# Mutating an antibody Fv against BtrV

BtrV is a bacterial protein annotated as a putative anti-sigma factor antagonist. The site used here was a mostly helical surface, with a polar loop edge, a stretch of serines and hydrophobic side chains, and a pair of glutamates.

Target sequence: MTEGLKLTVDRRSGLAVLYTDGYINNQGGEEIARAAYELIDQGYTRLLLNLHGTKIINSIGISILIEIIERMLQIDGRLGFCALTPTIEKTFHIMGLAQYAGIFPDETAAIAALAPGP

Starting Fv: VH: EVQLVQSGAEVKKPGESLKISCKGSGYSFTLFYIGWVRQMPGKGLEWMGIISPSDSETRYSPSFQGQVTISADKSITTAYLQWSSLKASDTAMYYCARVVGLPIPIQDGLWGQGTLVTVSS VL: DIVMTQTPLSSPVTLGQPASISCRSSQSIVEVLDFKLLSWLQQRPGQPPRLLIYEISERFSGVPDRFSGSGAGTDFTLKISRVEAEDVGVYYCMQATQLPVTFGGGTKVEIK

Here is the predicted structure of the unmutated complex.
Amino acid sequence: MTEGLKLTVDRRSGLAVLYTDGYINNQGGEEIARAAYELIDQGYTRLLLNLHGTKIINSIGISILIEIIERMLQIDGRLGFCALTPTIEKTFHIMGLAQYAGIFPDETAAIAALAPGP
Amino acid sequence: EVQLVQSGAEVKKPGESLKISCKGSGYSFTLFYIGWVRQMPGKGLEWMGIISPSDSETRYSPSFQGQVTISADKSITTAYLQWSSLKASDTAMYYCARVVGLPIPIQDGLWGQGTLVTVSS
Amino acid sequence: DIVMTQTPLSSPVTLGQPASISCRSSQSIVEVLDFKLLSWLQQRPGQPPRLLIYEISERFSGVPDRFSGSGAGTDFTLKISRVEAEDVGVYYCMQATQLPVTFGGGTKVEIK
């Protein structure tokens, strides 16, 4: 019952990183969305989802990630993903998420690209 | 609140035109597609087609190709289903539903409330 | 087109007893991008369809655990372990693995 997606948030200057551990299904996606919306309310306009602990995303999970991307676009913010499995990365590209969010090979590259500009 | 709100019930006569609407709110309309489903009185569900609001790319079920027009106006976040000349057999409930991606039409659980269209002399 | 055939057409059930609904596809339901796009919808009287089960066996948000889905290939099943009054309605299977999207003919679940 309480065994769901585990989510850790690391707040940095101008950027927040969300670390996922577990299945991004309907319930897991809702937990990510809740955390992302709280960070937006706290003034973050740059978010990074680090999927190191996630091996599987299902169809409803993807739909929820698209809704989070949309919310970030509404505030002229930026959303990135890193540490994707090859399967998840391929799915994100085919479904078009890469058009609206950054996909990075690792956290270091993601932070460098997402950090607030000069 | 993410929702699809459809236009109200219609009572029409054969031969008249009709355009019903499905307005999306609470989300980016152009990041998702809209599908249309018909349900004739006492019958099951029939998929009519799907539209991408961002570029108006539309795909129809073969049964509905040439029978209706599916369109969208992204500036007002609204999709449409339109008949140029209604028939009595068009009497049905019509639903819109949000769909994620082509070629994979993933239904993500968001449905409009339905629009009842009655066509009778 | 993939034809979806549901049985039974009507399932009267005593309150608290199980119900089982079968859906058979004319072609094997294969994965598309690792998604098995076979779903079950519930339509309560006077309401729009509601997503109940997706990807064969995944419960949608807010769906009680008395609902379960299973199957593979061409044969799929929706089960309600203990039918409650609120479960009255028509249940549809749906495939979205290829266009056009197609639905089963529906199974009416009713009490008694």

The structures and binding effects below all came from computational prediction, and none was measured. H: and L: mark the antibody's heavy and light chains, and residues without a prefix belong to BtrV. Numbering runs sequentially along each chain, without an antibody scheme. Each variant was built on and compared with the baseline, meaning the best design up to that point.

## The light-chain loops and neighbouring CDR-H3

The first variant combined L:L37S and L:S61K. L:L37 only grazed S59, while L:S61 in CDR-L2 hydrogen-bonded to E30 and, through its backbone, to N26. Relative to the starting design, predicted binding deteriorated. No reliable bound arrangement emerged, so neither mutation could be singled out, although a lysine near E30 evidently did not rescue the pair.

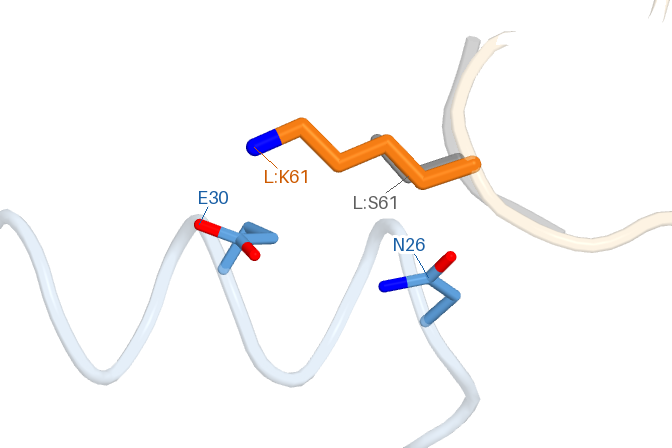
L:S61K beside N26 and E30, with the old side chain in gray, the new one in orange and target residues in blue. Here and below, any dashes link polar atoms that lie close in one sampled model; only those that persist from model to model count as bonds in the text.

Next came H:Q107F and L:L33V. H:Q107 in CDR-H3 brushed I60, and L:L33 in CDR-L1 rested against I94. The expected effect on affinity was beneficial, and both mutations entered the baseline. The phenylalanine still only brushed I60, but the valine met both T91 and I94, and an unfavourable approach between H:D108 and E67 disappeared. A snugger CDR-L1 or less charge repulsion could explain the gain.

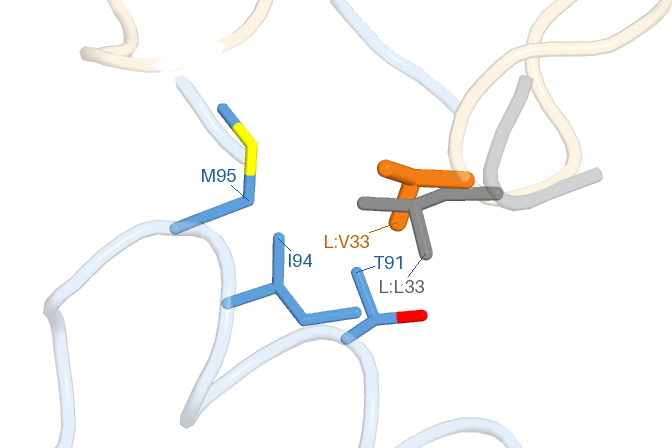
L:L33V with T91, I94 and M95.

H:V100L and L:F35M changed a CDR-H3 valine lying against S63 and a CDR-L1 ring spanning N58, S59, I62 and T91. This variant showed reduced binding in the model. The leucine added M95, but the methionine missed T91, and L:E55 and L:F60 lost packing against S59 and N26, respectively. A flexible chain may have filled this patch less well than a flat ring, or the leucine may have crowded its surroundings.

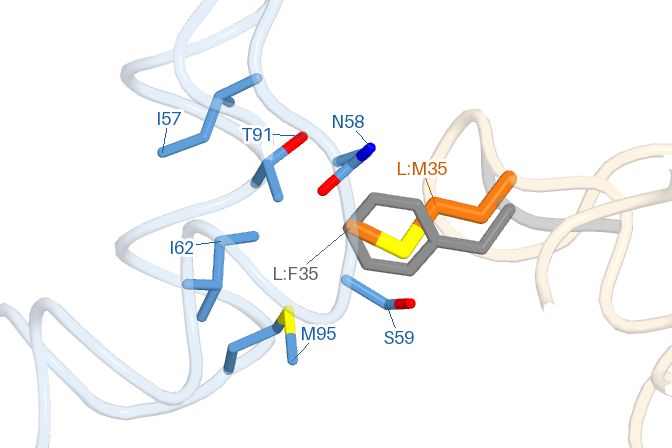
L:F35M among I57, N58, S59, I62, T91 and M95.

L:K36T altered a CDR-L1 residue with no persistent contact to BtrV. In silico, affinity improved over the baseline, and the mutation was kept. The threonine made no lasting contact either, so the contacts did not explain the gain.

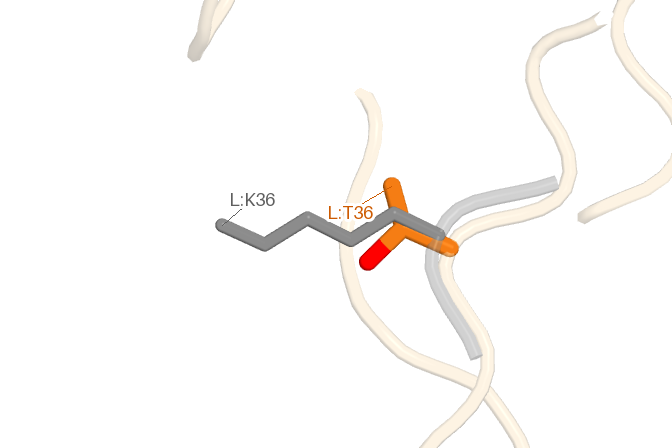
L:K36T, with no target residue near enough to draw.

## CDR-H3 and its light-chain partners

H:P103Y replaced a CDR-H3 proline that had no consistent partner on the target. Against the baseline, predicted binding deteriorated sharply. The tyrosine found no partner either, while H:D108 moved close to E67 and CDR-H1 shifted: H:S28 lost its hydrogen bond to E70, H:T30 left Y100, and H:L31 left I66. Proline restricts the backbone, so it probably helped hold the loop in a useful shape.

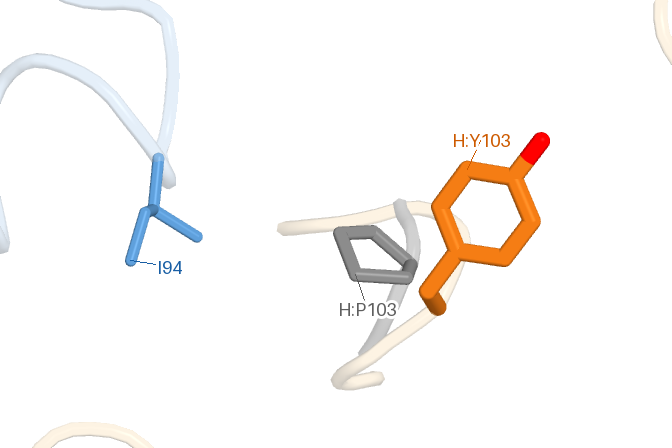
H:P103Y near I94.

H:I106N and L:V33N put amides in place of an isoleucine against S59 and the valine against T91 and I94. The computed effect on affinity was strongly detrimental, and the Fv could not be placed with confidence. Asparagine is costly to bury without hydrogen-bond partners, which may have mattered at either position.

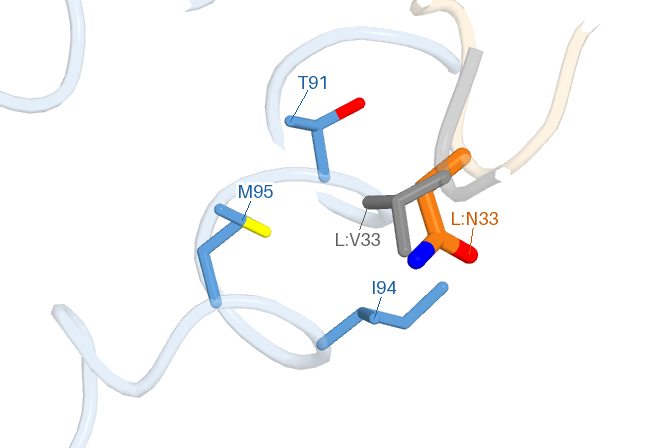
L:V33N with T91, I94 and M95.

H:D108L was paired with L:E58D. H:D108 hydrogen-bonded to S63, and L:E58 in CDR-L2 to Y23, each also packing against its partner. The variant showed greatly reduced predicted binding and gave no dependable complex. Leucine's side chain cannot hydrogen-bond to serine, and aspartate has less reach than glutamate, so both were plausible causes.

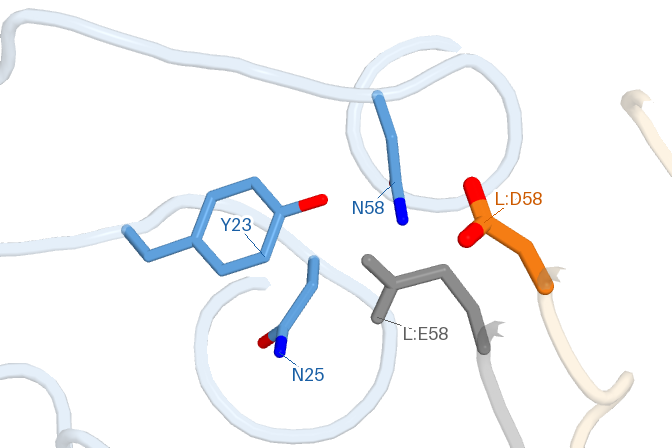
L:E58D, from the variant with H:D108L, near Y23, N25 and N58.

L:E58D was also combined with H:P103D, changing the Y23 partner together with the non-contacting proline. In silico, affinity fell far below the baseline. L:D58 still hydrogen-bonded to Y23 and added N58, while H:D103 made no stable contact. CDR-H1 shifted as it had with H:P103Y, which suggested the missing proline as a cause without clearing the light-chain mutation.

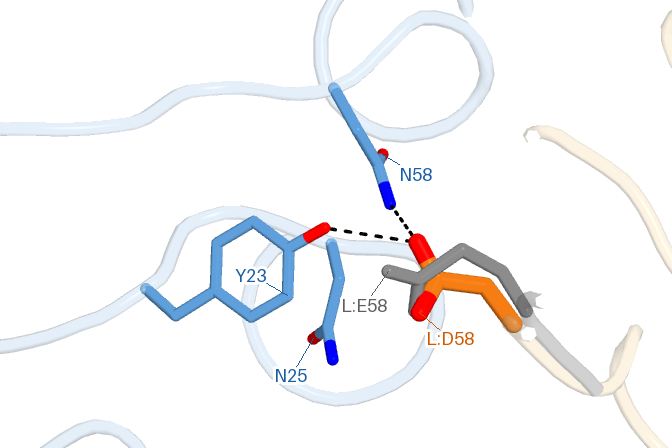
L:E58D, from the variant with H:P103D, near Y23, N25 and N58.

H:D108E lengthened the acid bonded to S63 by one methylene. Relative to the baseline, modelled binding deteriorated. The glutamate lost both the hydrogen bond and the packing at S63 and sat near the like-charged E67, and CDR-H1 shifted again. Aspartate apparently had the length to reach the serine while limiting that repulsion.

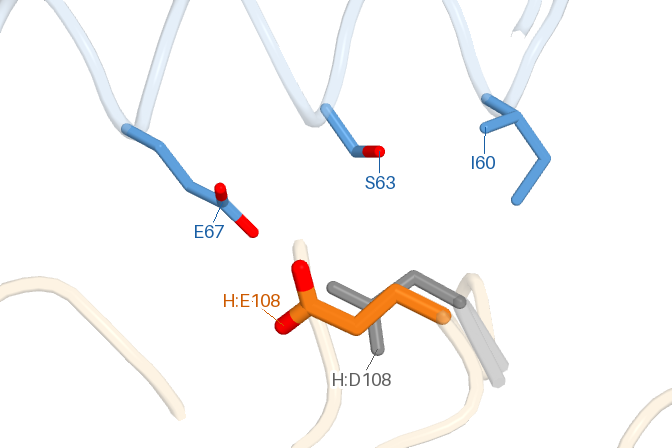
H:D108E with I60, S63 and E67.

H:R98S and H:L102I both fell in CDR-H3, where H:R98 formed a salt bridge with E67 and H:L102 had no regular target contact. The predicted effect on affinity was severely detrimental, with no trustworthy complex to inspect. Removing the positive partner of E67 was the simplest explanation, though a beta-branched isoleucine might also have disturbed the loop.

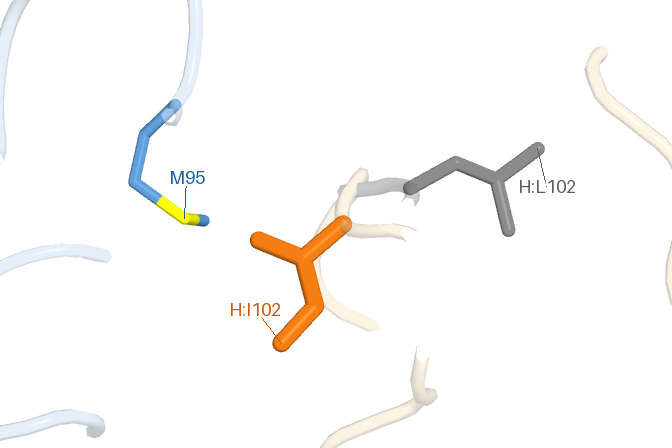
H:L102I near M95, with the variant laid onto the earlier design's pose.

H:I106M and H:D108K changed the residues touching S59 and S63, respectively. The variant showed much weaker binding in the model. Yet the methionine kept S59, and the lysine hydrogen-bonded to S63, lay against I60 and formed a salt bridge with E67. The cost may have been in CDR-H1, where H:T30 lost Y100 and H:L31 lost I66 and its backbone bond to E70. Attractive local contacts were a poor guide to the whole interface.

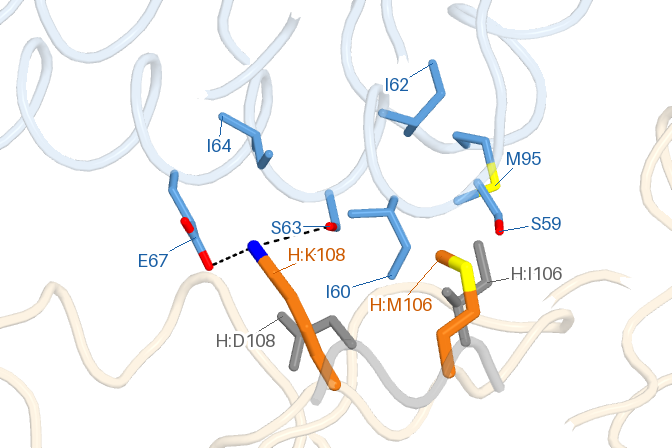
H:D108K and H:I106M with target residues including S59, I60, S63, E67 and M95.

## CDR-H1, the acidic helix and the surrounding loops

H:F32R came with H:V100A. The CDR-H1 phenylalanine lay across I66, E67 and E70, and the valine touched S63. In silico, affinity improved greatly over the baseline, and both mutations were carried forward. H:R32 kept all three packing contacts, formed salt bridges with both glutamates and made a backbone hydrogen bond to E70. H:A100 only skimmed S63 and I66, H:S28 settled against E70 and Q74, and H:R98 gave up its bridge to E67. Arginine probably suited this spot because its long stem could pack while its tip matched the acids. The smaller alanine may have made room, but the two were not tested separately.

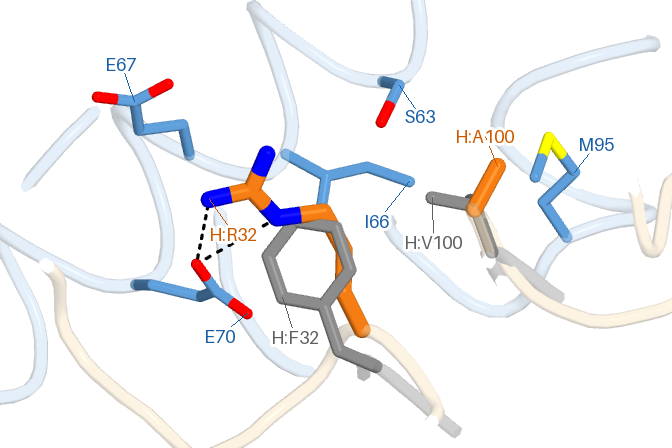
H:F32R and H:V100A with S63, I66, E67, E70 and M95.

H:S28K and L:D34S followed. H:S28 hydrogen-bonded to the E70 backbone and touched E70 and Q74, while L:D34 in CDR-L1 just reached T87. Compared with the new baseline, predicted binding deteriorated steeply. The lysine held no contact, L:S34 merely grazed T91, and H:L31 lost I66, I69 and its backbone bond to E70. A small residue at H:28 may have let the loop sit close to the helix.

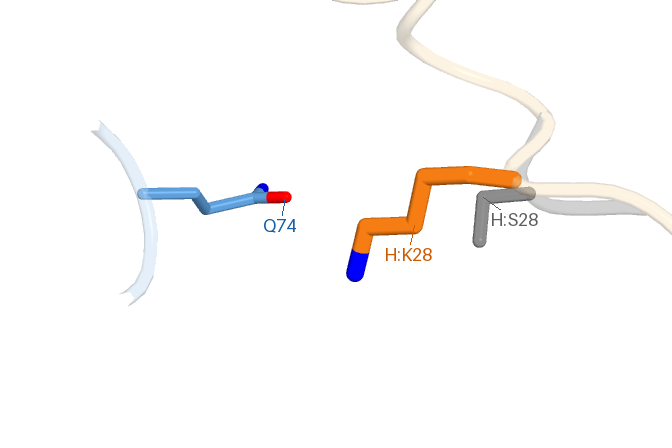
H:S28K near Q74, with the old binder laid onto the new pose.

H:G101F and L:S61Q enlarged a CDR-H3 glycine at the edge of M95 and the serine whose backbone bonded to N26. The expected effect on affinity was heavily detrimental. The glutamine kept that bond and the phenylalanine reached I66, M95 and L97, but H:S28, H:L31 and H:R32 each lost a contact with the helix. The new ring may have wedged CDR-H1 away.

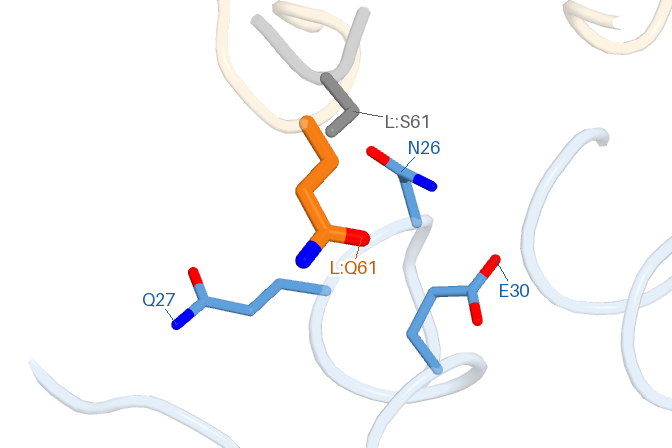
L:S61Q with N26, Q27 and E30.

H:Y27D and H:R32Y changed a CDR-H1 tyrosine in glancing contact with E70 and the arginine bridging E67 and E70. The variant showed far lower predicted binding. H:Y32 packed against I66 and E70 and bonded to the E67 backbone, but both salt bridges were gone, and H:D27 brought a negative charge near E67. Both mutations likely worsened the charge match.

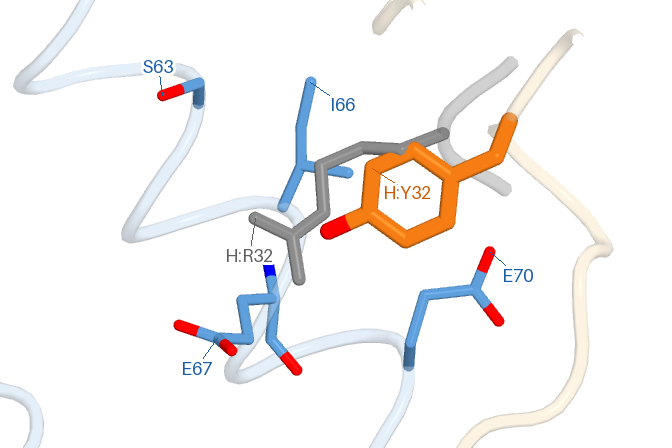
H:R32Y with S63, I66, E67 and E70.

H:L31N was combined with the reversion L:V33L. H:L31 nestled among I66, I69, E70, L73 and Y100, and L:V33 touched T91 and I94. In silico, affinity declined drastically. The asparagine bonded to the I66 backbone but lost I69, L73 and Y100, while L:L33 traded T91 for M95. One polar bond was probably poor compensation for that hydrophobic packing, though the reversion may have contributed.

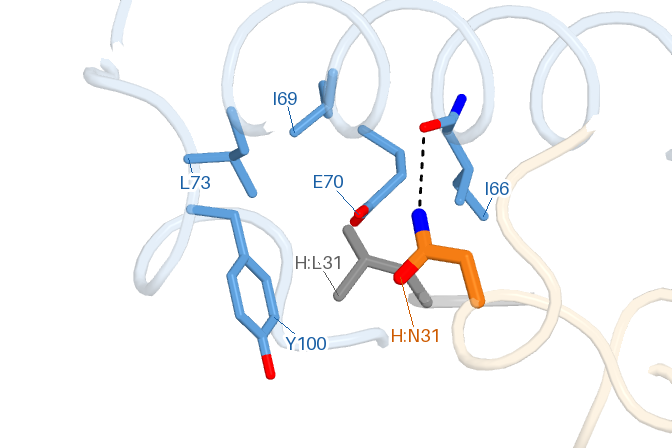
H:L31N among I66, I69, E70, L73 and Y100.

H:D108W and L:F60N replaced the aspartate bonded to S63 and a CDR-L2 ring covering N26 and I60. Relative to the baseline, computed binding deteriorated severely, and no convincing docking was found. Excess bulk beside S63 or lost cover over I60 could each have been responsible.

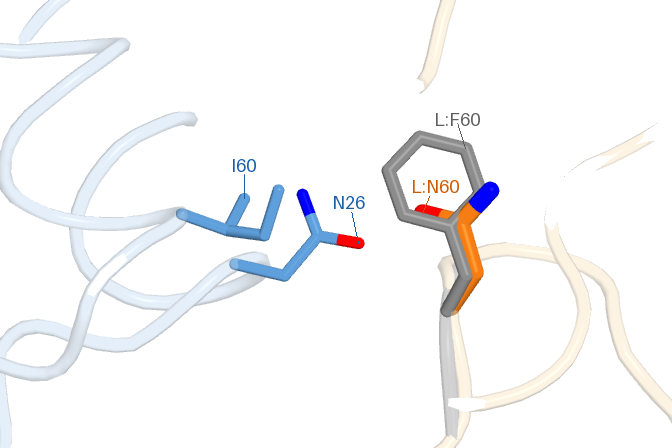
L:F60N near N26 and I60, with the variant laid onto the earlier design's pose.

## The whole interface

The best design carried H:F32R, H:V100A, H:Q107F, L:L33V and L:K36T. It was predicted to bind far better than the starting Fv, with a confidently modelled interface.

Final Fv: VH: EVQLVQSGAEVKKPGESLKISCKGSGYSFTLRYIGWVRQMPGKGLEWMGIISPSDSETRYSPSFQGQVTISADKSITTAYLQWSSLKASDTAMYYCARVAGLPIPIFDGLWGQGTLVTVSS VL: DIVMTQTPLSSPVTLGQPASISCRSSQSIVEVVDFTLLSWLQQRPGQPPRLLIYEISERFSGVPDRFSGSGAGTDFTLKISRVEAEDVGVYYCMQATQLPVTFGGGTKVEIK

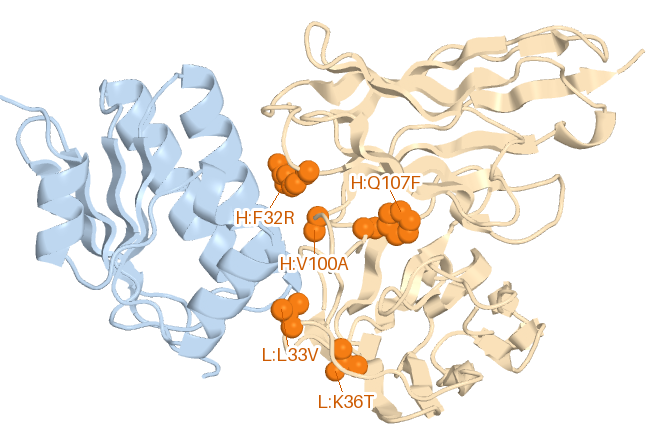
The final complex, with BtrV in pale blue, the Fv in pale orange and side chains that differ from the start as orange spheres.

At the acidic helix, the predictions favoured arginine at H:32 facing E67 and E70, accompanied by alanine at H:100. Beside it, they favoured a hydrophobic leucine at H:31 against I66, I69, L73 and Y100, and a small serine at H:28. In CDR-H3, the preferred set was a short aspartate at H:108 for S63, proline at H:103, glycine at H:101, and isoleucines at H:104 and H:106 over S59, I60 and M95.

On the light chain, the favoured design had valine at L:33 against T91 and I94, threonine at L:36, and aromatic rings at L:35, L:54 and L:60 around N58, S59 and I60. L:Y54, L:E55, L:E58 and L:S61 supplied hydrogen bonds to the patch formed by Y23, N26, N58 and S59. Most of these positions were changed only in pairs, and H:I104, L:Y54 and L:E55 were never varied.

The predictions argued most directly against replacing H:P103 or lengthening H:D108. On the evidence of paired mutations, they also disfavoured polar residues at hydrophobic contacts, extra negative charge near E67, and bulky additions that cost CDR-H1 its close fit to the helix.